A lone tyrosine, set in a loop beside an alanine-rich helix, is the only aromatic residue in this binding site on the phosphocarrier protein NPr of Klebsiella oxytoca. The binder is a nanobody, numbered sequentially along its chain, as is the target. All structures and changes in binding described here are computed, not measured.

Target sequence: MTVKQTVEISNKLGMHARPAMKLFELMQNYDAEVLLRNDEGTVAEANSVIALLMLDSAKGRQIEIEANGPQEVEALAAVIALFNAGFDED

Starting nanobody: EVQLVESGGGLVQPGGSLTLSCAASGFTSSIVLTAWYRQAPGKKRELVAGIYSGGGTLYADSVKGRFTISRDNAKNSVYLQMNSLRAEDTAVYYCAAFAFNPRTLPIDVYWGQGTLVTVSS

Predicted structure:
């Protein structure tokens, strides 16, 4: 089963190298494939830092997160939490 | 102390309705997802429905159109409205809360003790 939810980017600098690395590291804990889609239709695998940087999405923009796999629900919840925490940036 | 307390289970006839409640207390971390799981005798626990902190909901295919999940933030409670109940819905229903701590990874999961739902003619 595939699960999807939309989040808003809340950190000031948006999707740059630090958030992308945090997503990559987070995904190593889950048996699920996670895709991020920005509001322009660009898609990135969360396991690819380069792809995540290509999303080039700023604070206030929306990202659709899709998870698929044995831990799809847990993975989606973890990614949402990371976005809601603003990638823990000061 | 973190607690999740389920209530609302019981015996109901096919086609009937029940409302399950899950009251959360003691959480110091933000809850990202509250979900209902169920486990019938001899079967694996399965996801039924969930509600994410942003309001998004998800449902297992077997319950879509019949079950509705909702949240009351003032009461720190999540509800599962179960309509058009069938014999195959008979199970112990568990509430689970997924809480994220920015200082710890992966996400923490907490479980209630469960509430029994029996659908029988």
């Amino acid at each position: 089963m595939t699960v999807k939810q939309t989040v808003e980017i809340s950190n000031k600098l948006g999707m740059h190298a630090r958030p992308a690395m945090k997503l990559f590291e987070l995904m190593q804990n889950y048996d699920a494939e996670v895709l991020l889609r920005n509001d322009e239709g660009t898609v990135a695998e969360a396991n690819s830092v380069i792809a995540l940087l290509m999303l080039d999405s700023a604070k206030g923009r929306q990202i659709e997160i899709e998870a698929n796999g044995p831990q799809e629900v847990e993975a989606l919840a973890a990614v949402i939490a990371l976005f809601n925490a603003g990638f823990d940036e000061d | 102390e973190v607690q999740l307390v389920e209530s609302g289970g019981g015996l109901v006839q096919p086609g009937g309705s029940l409302t399950l409640s899950c009251a959360a207390s003691g959480f110091t971390s933000s809850i990202v997802l509250t979900a209902w799981y169920r486990q019938a005798p001899g079967k694996k626990r399965e996801l039924v429905a969930g509600i994410y902190s942003g309001g998004g909901t998800l449902y297992a295919d077997s319950v879509k159109g019949r079950f509705t999940i909702s949240r009351d933030n003032a009461k720190n409670s999540v509800y599962l409205q179960m309509n058009s109940l069938r014999a195959e819905d008979t199970a112990v229903y568990y509430c689970a809360a997924f809480a994220f701590n920015p200082r710890t990874l992966p996400i923490d999961v907490y479980w209630g003790q469960g509430t029994l739902v029996t659908v029988s003619s």

At the outset, the binder's CDR1 residues V32 and L33 rest on the target helix around A77. Y52 in CDR2 covers target Q5, L76, A77 and I80. From CDR3, F98 meets target E74, F100 meets A81 and A85, P106 meets Y30, and I107 meets A77. Each step mutates the parent, meaning the best variant so far.

Step 1. Carrying F100I, the binder is predicted to bind like the parent. The smaller isoleucine keeps target A81 but no longer reaches A85. Meanwhile, binder F98 picks up target A77, and P106 picks up L26 and A81, which may offset the loss. The parent is unchanged.

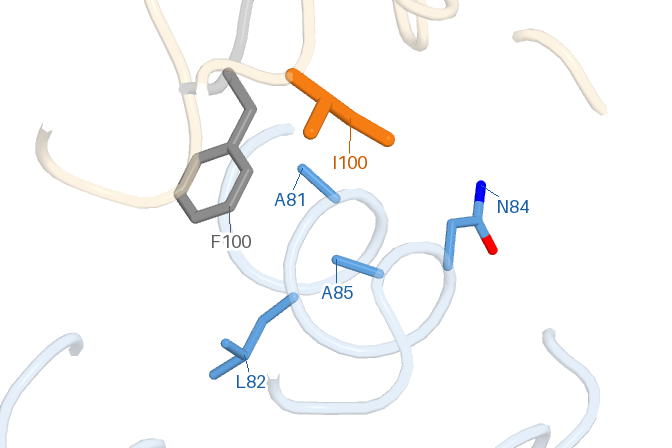
F100I, with the old side chain in gray, the new one in orange, and target A81, L82, N84 and A85 in blue. Only one of the repeated predictions is pictured each time, with dashes for its possible hydrogen bonds; some don't hold up in repeat predictions, and the text doesn't count them.

Step 2. By the model's reckoning, the Y52F/P102F variant is a stronger binder than the parent. Position 52 loses its hydroxyl but keeps the same partners. In CDR3, P102 only grazes target D88, whereas F102 lies against L82 and A85. Binder L47, L58 and F98 gain target M1, L76 and V73, respectively, while V32 loses I80. Covering more nonpolar helix surface plausibly helps, though neither mutation is tested alone. Both are carried forward.

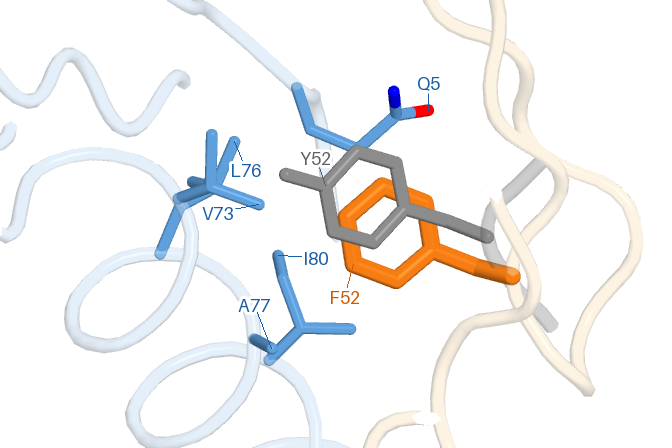
Y52F among target Q5, V73, L76, A77 and I80.

Step 3. All told, the T57Y variant is expected to bind slightly more strongly. The backbone of this CDR2 threonine hydrogen-bonds to target Q5, on a strand, while the tyrosine only brushes that residue in this model. The contacts do not explain the small gain. Y57 joins the parent.

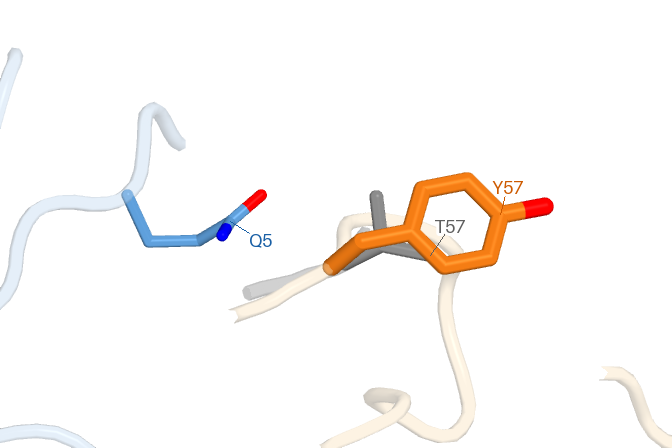
T57Y beside target Q5.

Step 4. On this prediction, F52W with F98V would make binding far weaker. In the parent, F52 spans target Q5, L76, A77 and I80, and F98 covers V73, E74 and A77. The variant cannot be placed reliably on the target. Tryptophan may be too bulky, or valine too short, and neither is kept.

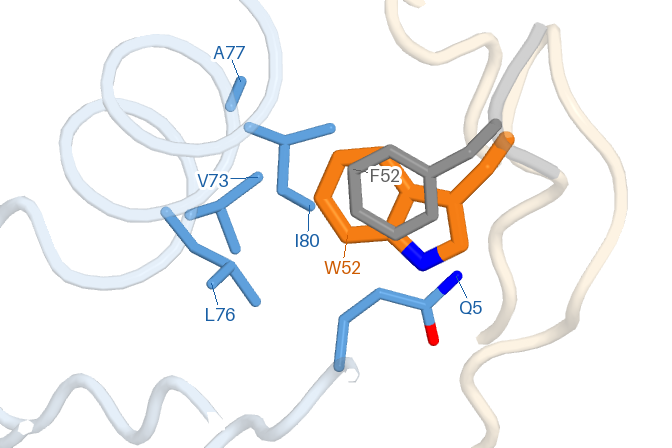
F52W with target Q5, V73, L76, A77 and I80.

Step 5. Carrying F98K and I107Y, the binder is predicted to bind far worse. The parent's I107 sits on target A77 and A78, with its backbone hydrogen-bonded to Y30, and F98 shares A77. No trustworthy complex emerges for the variant. A charge at 98 or a large ring at 107 could disrupt this nonpolar packing. The parent stands.

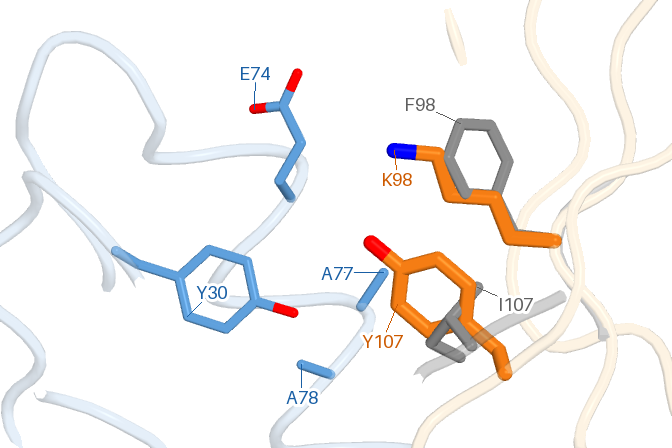
I107Y and F98K near target Y30, E74, A77 and A78, with the old binder laid onto the new pose.

Step 6. The model rates the S53A/A99D variant about as good a binder as the parent. Neither position, in CDR2 and CDR3 respectively, touches the target consistently before or after, which probably explains the tolerance. Nearby packing shifts, with binder I107 trading target A78 for Y30. The mutations are set aside.

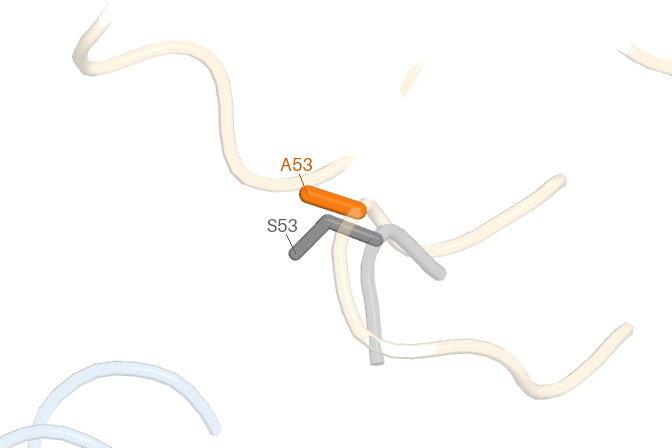
S53A, with no target residue close enough to be drawn.

Step 7. Overall, the F98L/P106R variant is computed to bind more strongly. L98 keeps target V73 and E74 while giving up A77. Where P106 rests against target N29 and Y30, R106 packs against N29 and hydrogen-bonds to it. The backbones of binder T104 and L105 also form hydrogen bonds to N29, and L105 reaches target E25.

Proline restricts the backbone, so replacing it may let CDR3 settle along this polar edge of the site, although the leucine could also contribute. Both mutations enter the parent.

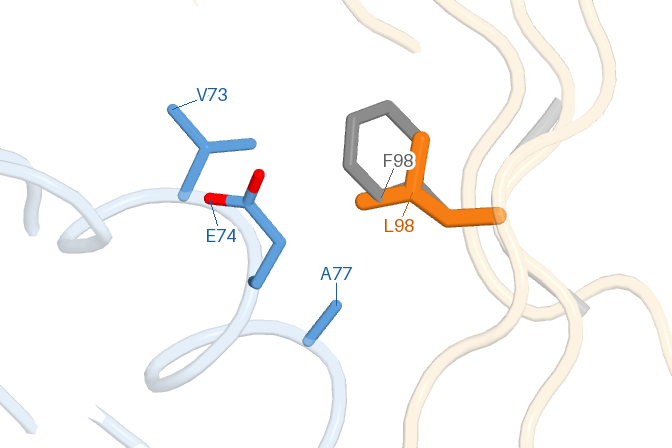
F98L against target V73, E74 and A77.

Step 8. On this prediction, L58T with L98I would weaken binding greatly. In CDR2, L58 leans on target L76, but the shorter, polar threonine merely skims V3 and Q5. I98 retains target E74 and loses V73. Binder L33 also leaves target A77, and the backbone bonds from T104 to target N29 and from I107 to Y30 disappear. Modest changes in side-chain shape seem to loosen the wider interface, and the parent is retained.

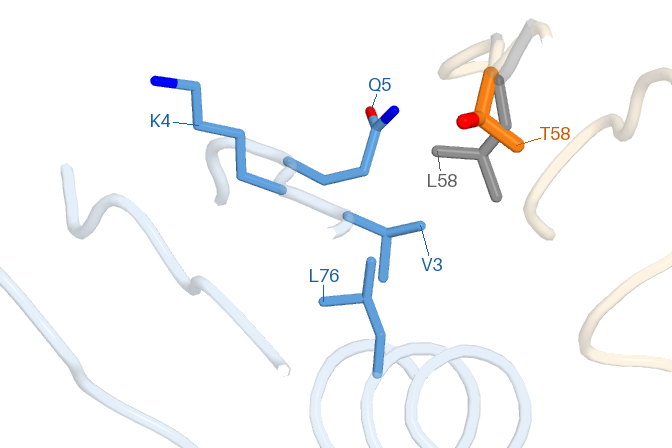
L58T near target V3, K4, Q5 and L76.

Step 9. With F100L and V109K, the binder is expected to bind much like the parent. L100 holds target A78, A81 and L82 but loses the ring's contact with L26. In CDR3, V109 scarcely reaches target E74, whereas K109 forms a salt bridge with it. Binder V32 regains target I80, but L33 and F52 lose A77, and L58 loses L76. The ion pair may simply be balanced by lost packing. Neither mutation is adopted.

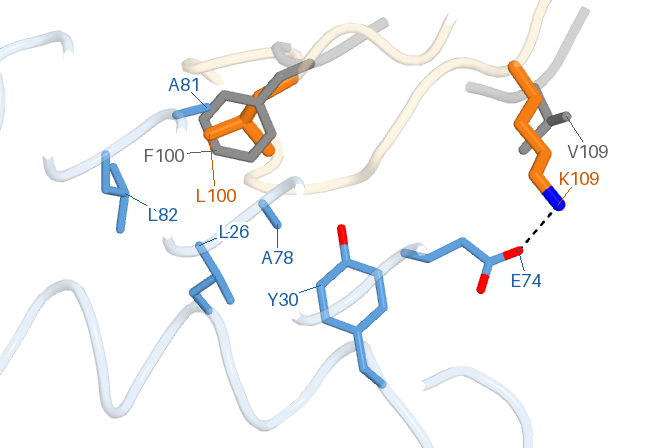
F100L and V109K with target L26, Y30, E74, A78, A81 and L82.

Step 10. By the model's reckoning, the F52Q/I107L variant is a far weaker binder. It has no dependable bound structure to compare with the parent, where I107 nestles among target Y30, E74, A77 and A78. Glutamine may be a poor partner for the largely nonpolar patch under F52, and leucine, though the same size as isoleucine, branches differently. Either could be responsible, and both are dropped.

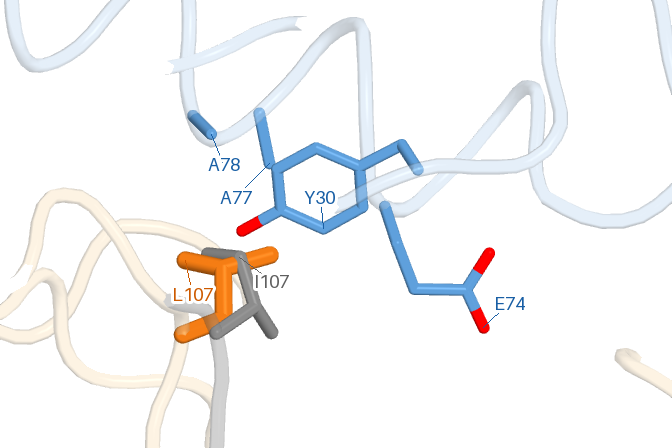
I107L among target Y30, E74, A77 and A78.

Step 11. All told, the R106V/I107Y variant is predicted to bind far more weakly. The model finds no convincing placement for it. Valine cannot offer a side-chain hydrogen bond to target N29 as arginine can. Tyrosine at 107 also appears in step 5, suggesting that its ring does not fit between target Y30 and the helix. The parent stays.

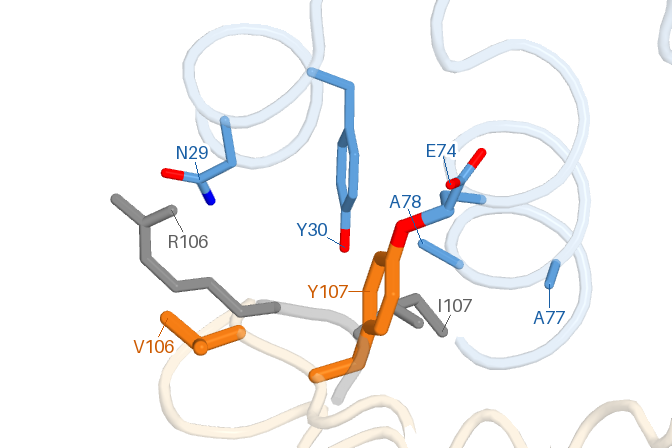
I107Y and R106V with target N29, Y30, E74, A77 and A78.

Step 12. As modelled, Y57T with R106L would leave binding about the same. Both tyrosine and threonine at 57 bond to target Q5 here through the backbone, which needs no particular side chain. L106 still lies against target N29, although the hydrogen bonds to it from binder positions 106 and 104 are lost. Arginine itself therefore appears dispensable. The parent is unchanged.

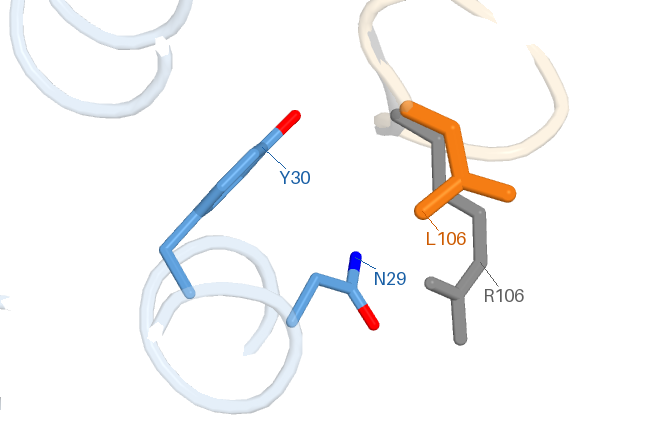
R106L beside target N29 and Y30.

Step 13. Carrying T34V and V109I, the binder is computed to match the parent. Position 34 in CDR1 makes no lasting target contact in either form, while the longer I109 closes in on target E74. Binder L58 gains target Q5 and F102 gains D88, but L98 loses V73 and I107 loses A77. These exchanges seem to cancel, and the pair is not kept.

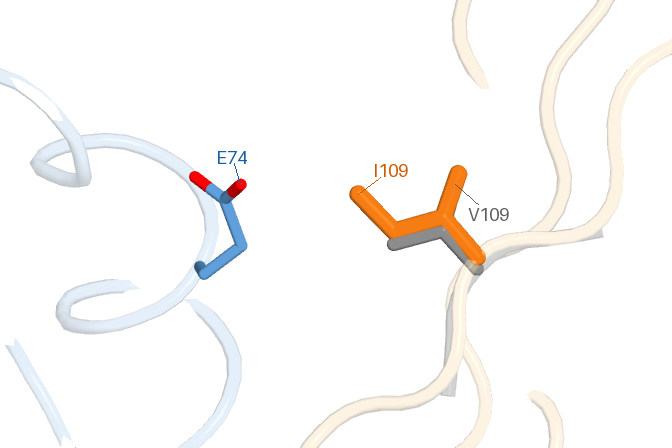
V109I beside target E74.

Step 14. The model judges the R106F/I107T variant a weaker binder than the parent. F106 touches target N29 without hydrogen-bonding, and binder T104 loses its bond there too. T107 keeps its hold on target Y30 and adds a hydrogen bond, yet gives up E74, A77 and A78. Since similar losses at N29 are tolerated in step 12, the missing helix packing is the likelier cause. Both mutations are discarded.

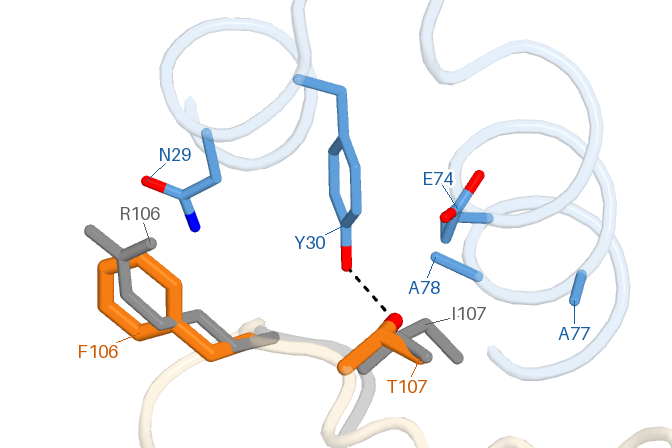
I107T and R106F with target N29, Y30, E74, A77 and A78.

Step 15. Taken together, F52Y and L58M give weaker predicted binding. Y52 keeps target Q5, A77 and I80 but loses L76, and M58 makes only glancing contact with Q5 and L76. Binder R106 also loses its hydrogen bond to target N29, and I107 leaves A77. Both mutated positions draw back from L76, suggesting that covering this leucine matters. The parent stands.

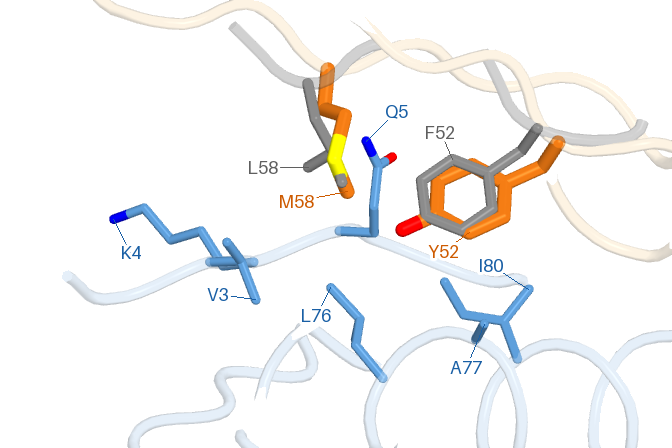
F52Y and L58M near target V3, K4, Q5, L76, A77 and I80.

Step 16. On this prediction, Y57T with V109I would make little difference to binding. The backbone bond from position 57 to target Q5 persists, and I109 again rests on target E74. Binder L58 gains Q5, while R106 loses its hydrogen bond to target N29. Any advantage of Y57 appears small, and the parent is retained.

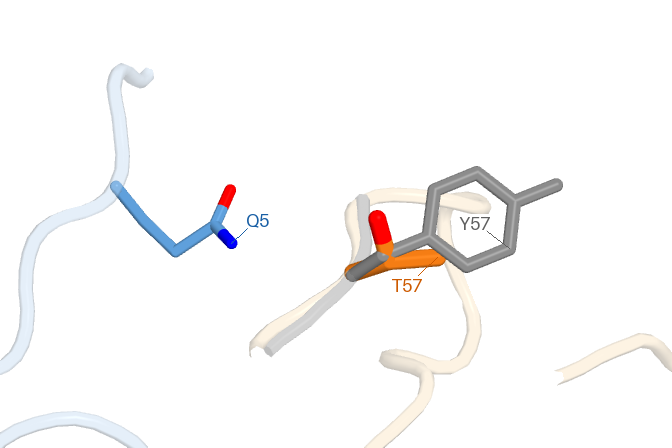
Y57T beside target Q5.

The best variant overall is that of step 7, carrying Y52F, T57Y, F98L, P102F and P106R. It is predicted to bind far better than the start, and its interface is modelled with confidence.

Final nanobody: EVQLVESGGGLVQPGGSLTLSCAASGFTSSIVLTAWYRQAPGKKRELVAGIFSGGGYLYADSVKGRFTISRDNAKNSVYLQMNSLRAEDTAVYYCAALAFNFRTLRIDVYWGQGTLVTVSS

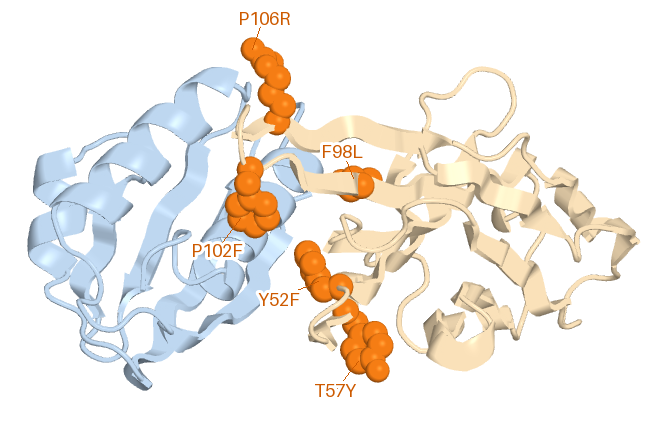
The final complex, with the target in pale blue, the binder in pale orange, and side chains that differ from the start as orange spheres.

The predictions favor a binder that covers the target helix from V73 to A85 with well-fitted nonpolar side chains. Binder F52 and L58 cover target L76, V32 and L33 meet A77, and L98 reaches V73 and E74. Binder F100 and F102 cover target A81 and L82, with a smaller hydrophobic residue tolerated at 100, while I107 links the helix to target Y30. At the edges, the models favor backbone hydrogen bonds from binder position 57 to target Q5, and from CDR3 to N29 and Y30, with arginine or leucine at 106.

Binder positions 34, 53, 99 and 109 appear permissive, and a variant with a salt bridge to target E74 shows no net predicted gain. The warnings all come from paired mutations, so individual blame is uncertain. Within that limit, the predictions argue against larger or more polar residues at 52, β-branched or charged residues at 98, and replacing either L58 or I107.